A nanobody against integration host factor subunit beta

The starting design is a 119-residue nanobody modelled against a largely helical face of bacterial integration host factor subunit beta. All structures and outcomes here are computed rather than measured, with each effect inferred by comparing predicted interfaces. Numbering runs sequentially along each chain and follows no antibody scheme.

Target sequence: MNKSELIKALAEETNIPFDDASLVVNTFIDAMKKSLIAGERIEIRGFGSFKIKEYGGYAGRNPKTGESVSVIPKRLPFFRAGKELKEFINQ

Starting design: QVKLQESGGGLVQPGESLTLSCAVSVRIDSIGLLGWYRQAPGKQREMVASILFNGRTLYLDSVKGRFTVSRDNTKNTVKLQMNSLKPEDTAIYYCNAFRLTSAGPSFYWGQGTQVTVSS

A model of the two together, with the target as the first chain:
């Protein structure tokens, strides 16, 4: 089920216009994105947490050529499994 | 049967304050979004203030600094403190609860409460 199918199903189930359902779902998704970008942890009880980690750039030198090397910083989502999930997986 | 009941609307003068309250008959401590939306005559409904399940708040730009959304999980209520009200804030204000549970996603809308700011 994709986002559009979810919005349609919710609008039909609750007998409301699609635009009103879309507004709420998009607001929720936007809030989730903004929370992650701000470095806030998103915890799902009994499962784990998400946050954004920044992997740093650096300047260095190629040991064979002597040329400078630069690695551009990256931001990647990071998931940390909770204790319950870890225990479930390792049984 | 889920019920959302808004209260606190009314007629006020510019610069005055109102507090809207939404009583929610379901737990509001699950994954989801709680918030306030408004619809002025002839306009589309818009998000005014929302609070994510982790506590993060979002605000419409034109109400930032004037409105504050909050929740009380023990009383199952969501409040909107509206300060420095302007005529352009006149609208029907709706409470919404969007929840993700093991039973799936669900929406709940209130019936709305009128806020009128006269000039």
């Amino acid at each position: 089920m994709n986002k559009s199918e979810l919005i349609k199903a919710l609008a039909e189930e609750t007998n409301i216009p699609f635009d009103d359902a879309s507004l709420v779902v998009n607001t929720f998704i936007d809030a989730m994105k903004k929370s992650l970008i701000a470095g806030e942890r998103i915890e799902i009880r009994g499962f784990g947490s998400f946050k954004i980690k920044e992997y740093g750039g650096y300047a260095g030198r190629n040991p064979k050529t002597g040329e400078s090397v630069s690695v551009i910083p990256k931001r990647l989502p990071f998931f940390r499994a909770g204790k319950e999930l870890k225990e479930f997986i390792n049984q | 049967q889920v019920k959302l009941q808004e209260s606190g609307g009314g007629l006020v003068q510019p610069g005055e304050s109102l507090t809207l309250s939404c009583a929610v008959s379901v737990r509001i401590d699950s994954i989801g979004l709680l918030g306030w939306y408004r619809q002025a005559p002839g306009k589309q409904r818009e998000m005014v203030a929302s609070i994510l399940f982790n506590g993060r708040t979002l605000y419409l730009d034109s109400v930032k600094g004037r409105f504050t959304v909050s929740r009380d999980n023990t009383k199952n209520t969501v409040k909107l403190q509206m300060n420095s009200l302007k005529p352009e804030d006149t609208a029907i204000y709706y409470c919404n609860a969007f929840r993700l549970t093991s039973a799936g996603p669900s929406f709940y809308w209130g019936q709305g409460t009128q806020v009128t700011v006269s000039s």

The binder's framework residues Tyr37 and Trp109 lie against target Val24, and binder Arg45 forms a salt bridge with target Asp20. In CDR3, Phe107 covers target Leu10, Ile16, Ala21, Val24 and Val25, while Phe98 spans target Val24 and Phe28. Leu33 of CDR1 and Leu52 of CDR2 also meet that phenylalanine. Further along, binder Asn54 hydrogen-bonds to target Ser35, and binder Arg56 pairs with target Glu40. Each design is compared with the parent sequence, meaning the best one so far.

The S50W design is predicted to bind worse than the parent sequence. Binder Ser50, in CDR2, only grazes target Thr27, and with tryptophan there the model finds no reliable arrangement of the complex. The space beside the helix is probably too narrow for an indole ring.

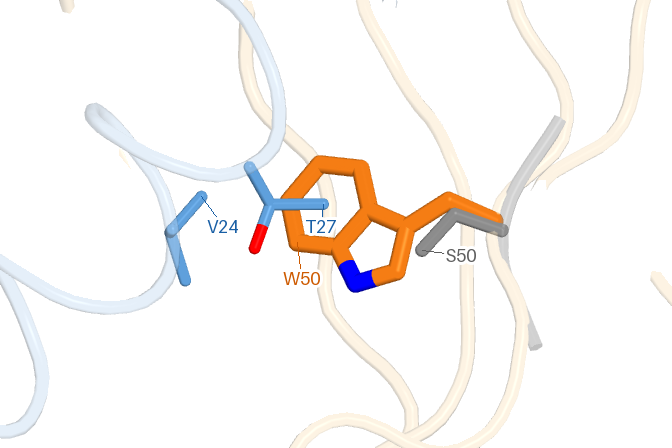
S50W is overlaid on the parent pose near target Val24 and Thr27, with the old side chain gray, the new one orange and target residues blue. Here and below, any dashes link polar atoms that lie close in one sampled model; the text counts only contacts that most of the models share.

With F98M, predicted engagement with the target remains steady, and the parent sequence stays. Methionine keeps the phenylalanine's contacts with target Val24 and Phe28, and binder Leu58 picks up target Lys34. A long, flexible nonpolar side chain seems able to replace the ring.

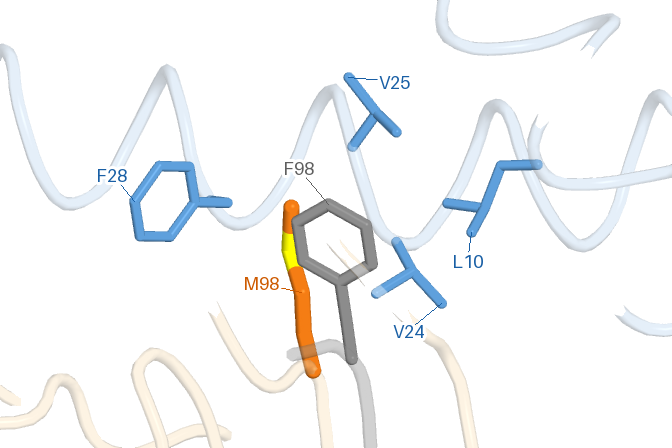
F98M is shown with target Leu10, Val24, Val25 and Phe28.

If F98T is introduced, binding is expected to weaken. No dependable pose emerges. Threonine is short and partly polar, so it probably cannot span target Val24 and Phe28 as phenylalanine and methionine do.

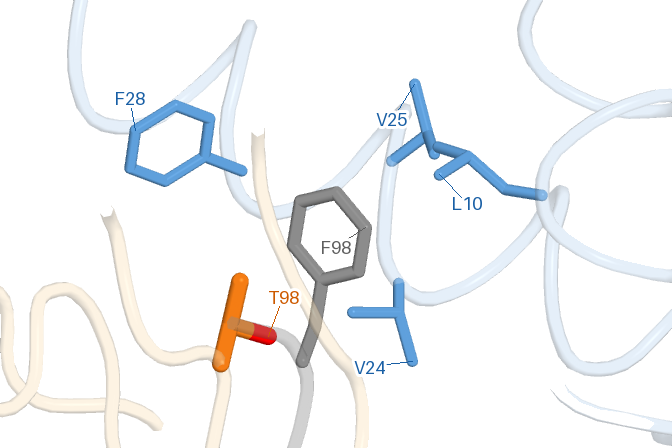
F98T is shown with target Leu10, Val24, Val25 and Phe28.

With N54D/L58S/F98R, the complex is predicted to form less readily. In the parent, these binder positions supply the hydrogen bond to target Ser35 and the packing on target Ala31, Val24 and Phe28. The variant cannot be placed with confidence. A charge against the nonpolar patch is a plausible cause, but the three changes cannot be separated.

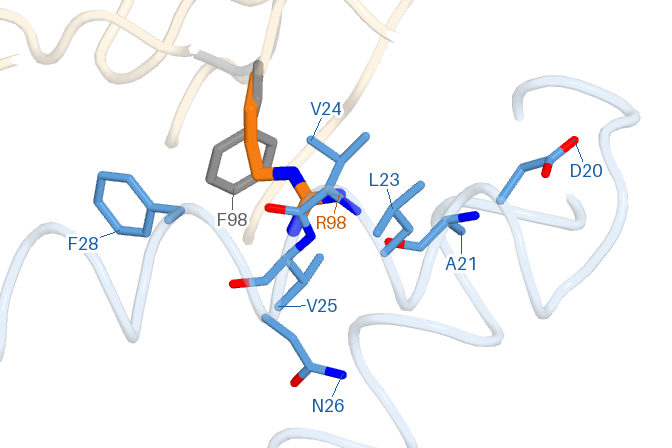
F98R is overlaid on the parent pose near target Val24, Val25 and Phe28.

The G32R design is judged worse in predicted binding. Binder Gly32, in CDR1, lies just within reach of target Phe28, and arginine leaves the docking uncertain. A long, charged side chain may not fit so close to that ring.

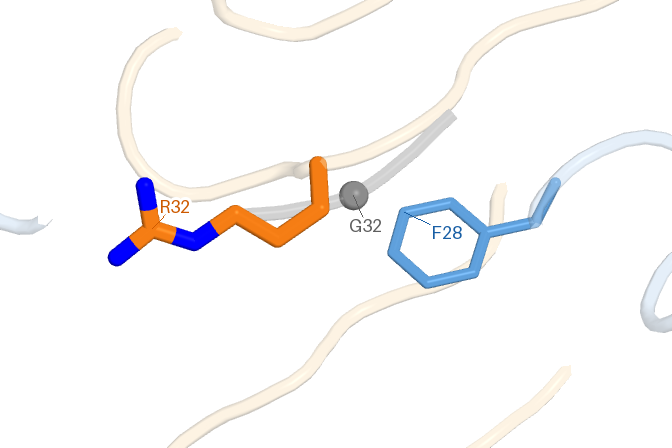
G32R is overlaid on the parent pose beside target Phe28.

With F107L, predicted engagement strengthens, and this design becomes the parent sequence. Leucine keeps target Leu10, Ile16, Ala21 and Val24 but gives up Val25. The contacts alone do not explain the gain, though a smaller aliphatic group may settle more comfortably into this hydrophobic patch.

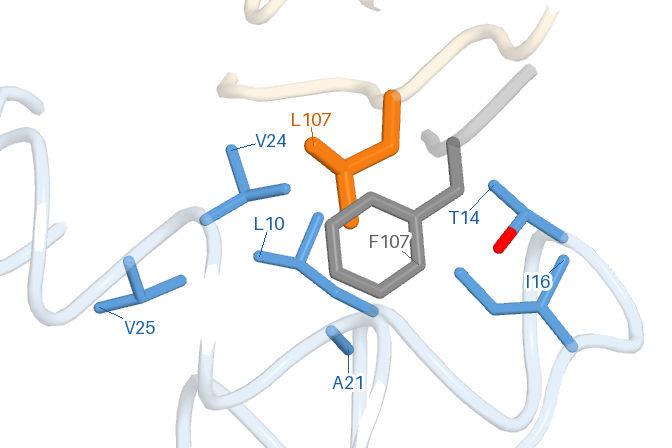
F107L is shown with target Leu10, Ile16, Ala21, Val24 and Val25.

If R56H is introduced, binding is expected to stay about the same, and the change is not kept. Like arginine, histidine rests on target Lys34 and Ser35. It trades the salt bridge to target Glu40 for a hydrogen bond and packing, while binder Leu58 gains target Asp30. A polar partner for the glutamate appears to suffice without a full ion pair.

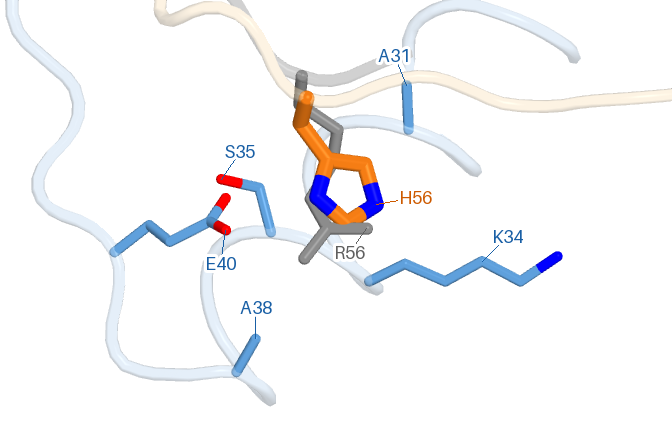
R56H is shown with target Lys34, Ser35 and Glu40.

With L58N, the complex is predicted to form as readily as before, so the parent sequence stands. Binder Leu58 lies against target Ala31 and Lys34, whereas asparagine hydrogen-bonds to the lysine. At this partly polar edge, the two interactions seem roughly interchangeable.

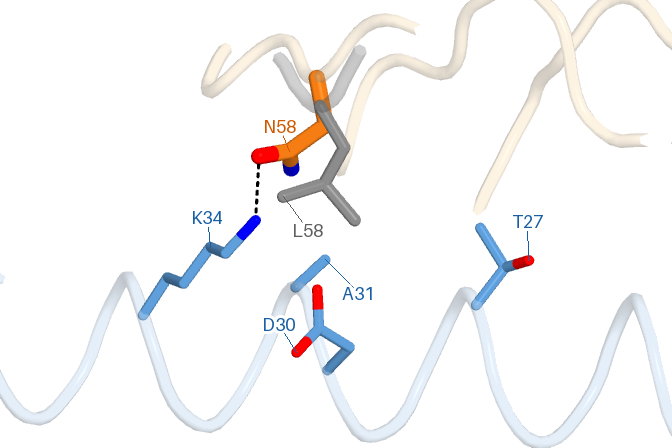
L58N is shown with target Asp30, Ala31 and Lys34.

The F53Y design is judged equivalent in predicted binding and is not carried forward. In the current parent, binder Phe53 touches target Phe28, Met32, Ile42, Glu43 and Ile44. Tyrosine keeps Ile44 and adds a hydrogen bond to the Glu43 backbone, which may offset the lost packing.

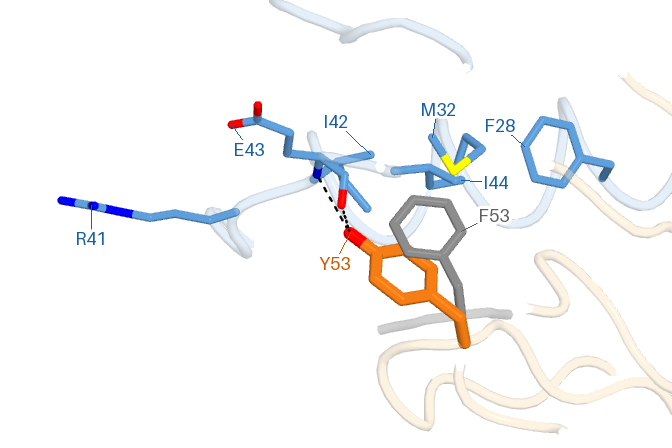
F53Y is shown with target Phe28, Met32, Ile42, Glu43 and Ile44.

With L52S, predicted engagement fades sharply. Binder Leu52 nestles among target Phe28, Ala31 and Met32, and the serine variant has no convincing bound pose. A small hydroxyl side chain would probably leave this nonpolar surface uncovered.

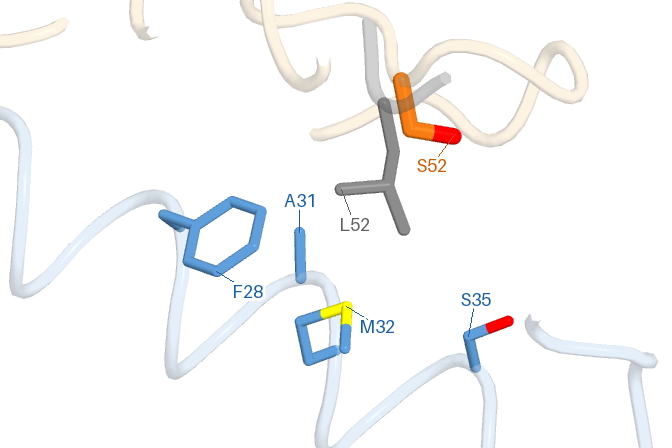
L52S is overlaid on the parent pose near target Phe28, Ala31 and Met32.

If G32A/F53I is introduced, binding is expected to improve, and both changes enter the parent sequence. Binder Ala32 sits against target Phe28, which glycine hardly reached, while Ile53 keeps only target Ile44 from the old ring's contacts. Elsewhere, binder Leu52 reaches target Ile42, and binder Ser102 gains a backbone-to-backbone hydrogen bond with target Gly46 and contact with target Leu85. Binder Leu100 leaves target Phe28. The loops appear to resettle, and neither change can be credited alone.

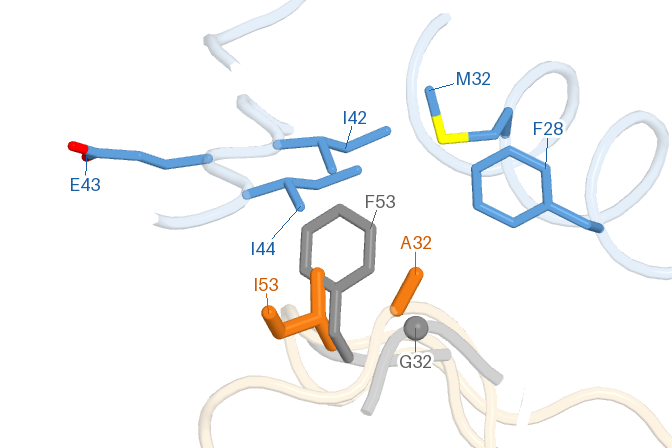
G32A/F53I is shown with target Phe28, Met32, Ile42 and Ile44.

With L107R, the complex is predicted to form far less readily. Binder Leu107 covers target Ile16, Ala21 and Val24, and arginine yields no trustworthy pose. This patch accepts phenylalanine or leucine, so the likely problem is burying a charge among nonpolar groups.

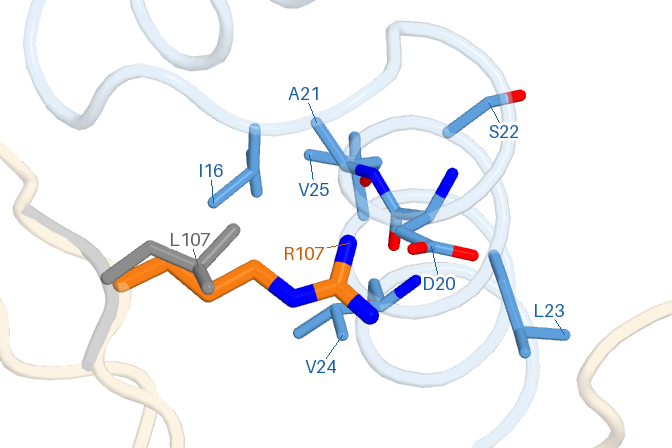
L107R is overlaid on the parent pose near target Ile16, Ala21 and Val24.

The S102A design is judged better in predicted binding and becomes the parent sequence. In CDR3, alanine retains serine's backbone hydrogen bond to target Gly46 and its contacts with target Glu84 and Leu85, and adds target Phe88. Losing the hydroxyl plausibly suits those leucine and phenylalanine neighbors. Binder Asp29 also gains a salt bridge with target Arg45, and binder Asn54 meets target Ile42.

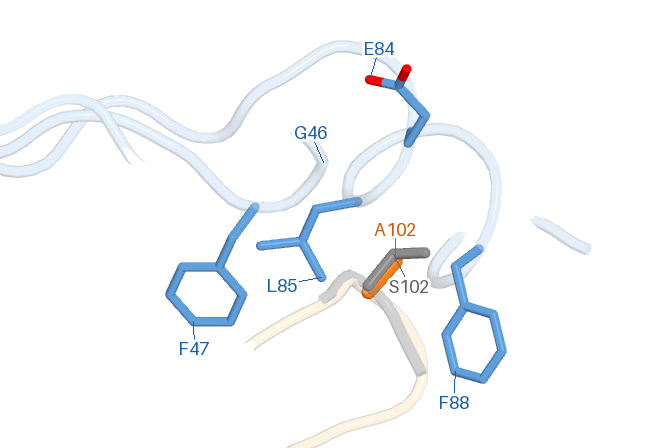
S102A is shown with target Gly46, Glu84, Leu85 and Phe88.

With I53S/L100I/T101Q, predicted engagement intensifies, and all three changes are carried forward. Binder Ser53 exchanges packing on target Ile44 for a hydrogen bond to the target's Glu43 backbone. Binder Ile100 keeps target Ile44 and Phe47 and adds Phe28, while Gln101, like threonine, only brushes target Gly46 and Phe47. Binder Arg56 now rests on target Glu40 and binder Ala103 on target Phe88, although binder Ala102 loses its bond to target Gly46. The new polar contact and the wider packing may both help, but their shares are unknown.

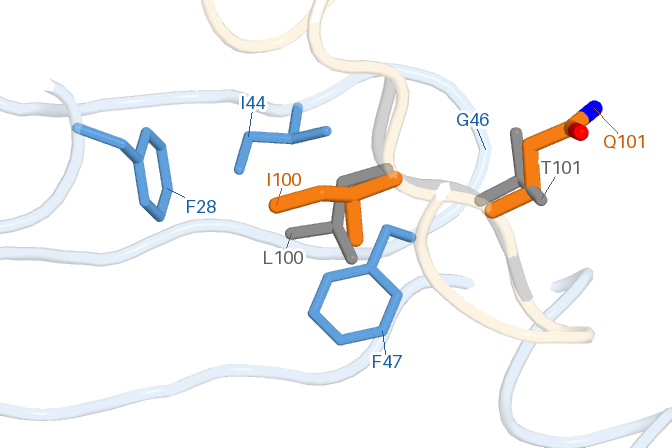
L100I/T101Q is shown with target Phe28, Ile44, Gly46 and Phe47.

If L33F/L58R/I100R is introduced, binding is expected to weaken greatly. In the parent, binder Leu33 meets target Thr27 and Phe28, Leu58 meets target Ala31 and Lys34, and Ile100 meets target Phe28, Ile44 and Phe47. The variant has no well-defined pose. Crowding at 33, charge repulsion at 58 and a buried charge at 100 are all possible causes, and none is isolated.

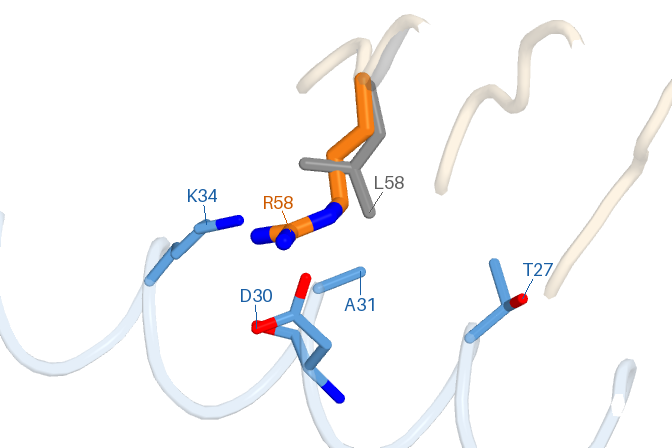
L58R is overlaid on the parent pose near target Asp30, Ala31 and Lys34.

With L52P, the complex is predicted to form less readily. Binder Leu52 now contacts target Phe28, Ala31, Met32 and Ile42, whereas proline holds no consistent contact. Binder Ala32 loses target Ile44, Asn54 shifts its hydrogen bond from target Ser35 to the Glu43 backbone, and Arg56 leaves target Lys34 while gaining a backbone hydrogen bond with target Ser35. Proline probably lacks the reach and may also reshape CDR2.

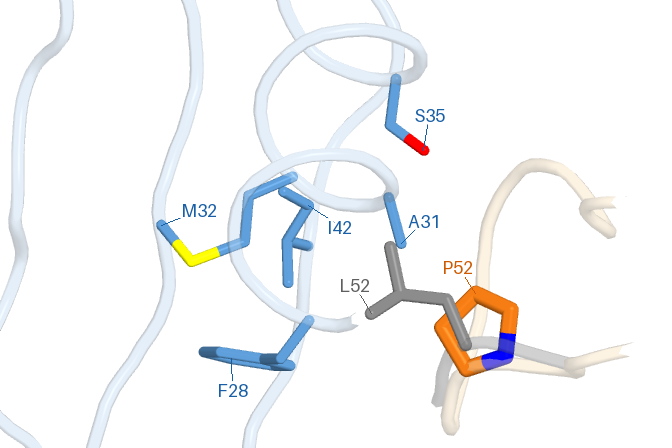
L52P is shown with target Phe28, Ala31, Met32 and Ile42.

The L52V design is judged worse in predicted binding. Valine only skims target Ala31 and Ile42, losing leucine's hold on Phe28 and Met32, and binder Arg56 stops packing against target Glu40. Taken with serine and proline, this suggests that the position needs leucine's length as well as its nonpolar character.

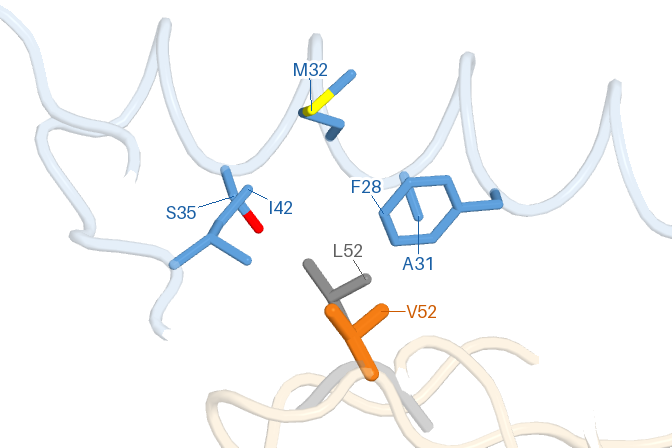
L52V is shown with target Phe28, Ala31, Met32 and Ile42.

The best design overall carries G32A/F53S/L100I/T101Q/S102A/F107L relative to the start. It is predicted to bind far better than the starting design, and its interface is modelled with confidence.

Final design: QVKLQESGGGLVQPGESLTLSCAVSVRIDSIALLGWYRQAPGKQREMVASILSNGRTLYLDSVKGRFTVSRDNTKNTVKLQMNSLKPEDTAIYYCNAFRIQAAGPSLYWGQGTQVTVSS

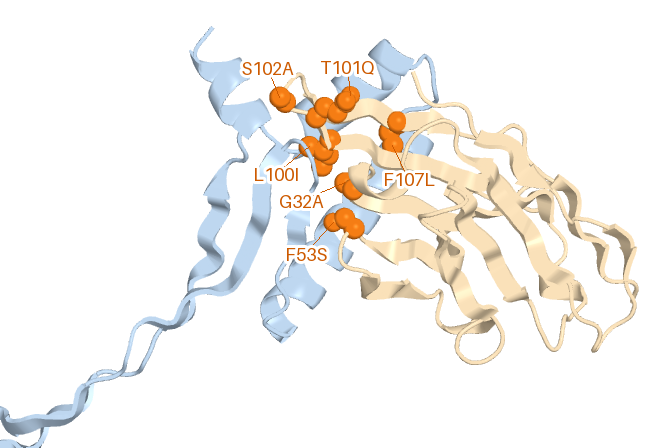
The whole final complex is shown with the target pale blue, the binder pale orange and side chains that differ from the start as orange spheres.

The predictions favor well-fitted nonpolar side chains along the target's hydrophobic surface. Binder position 52 prefers leucine against target Phe28, Ala31, Met32 and Ile42. Position 98 takes phenylalanine or methionine across target Val24 and Phe28, and position 107 does best with leucine near target Leu10, Ala21 and Val24. Alanine at 102 suits target Leu85 and Phe88. Alanine at 32 and isoleucine at 100 add packing on target Phe28, though each is supported only in combination with other changes. The unchanged framework residues Tyr37, Arg45 and Trp109 continue to cover the stretch from target Asp20 to Val24.

The polar edge allows more choice. Binder position 56 accepts arginine or histidine opposite target Glu40, and position 58 accepts leucine or asparagine beside target Lys34. Position 53 need not be aromatic and can offer a hydroxyl to the target's Glu43 backbone. The predictions argue against shortening binder residues 52 or 98, placing tryptophan at 50, and putting arginine at 32 or 107, where it would face nonpolar parts of the target.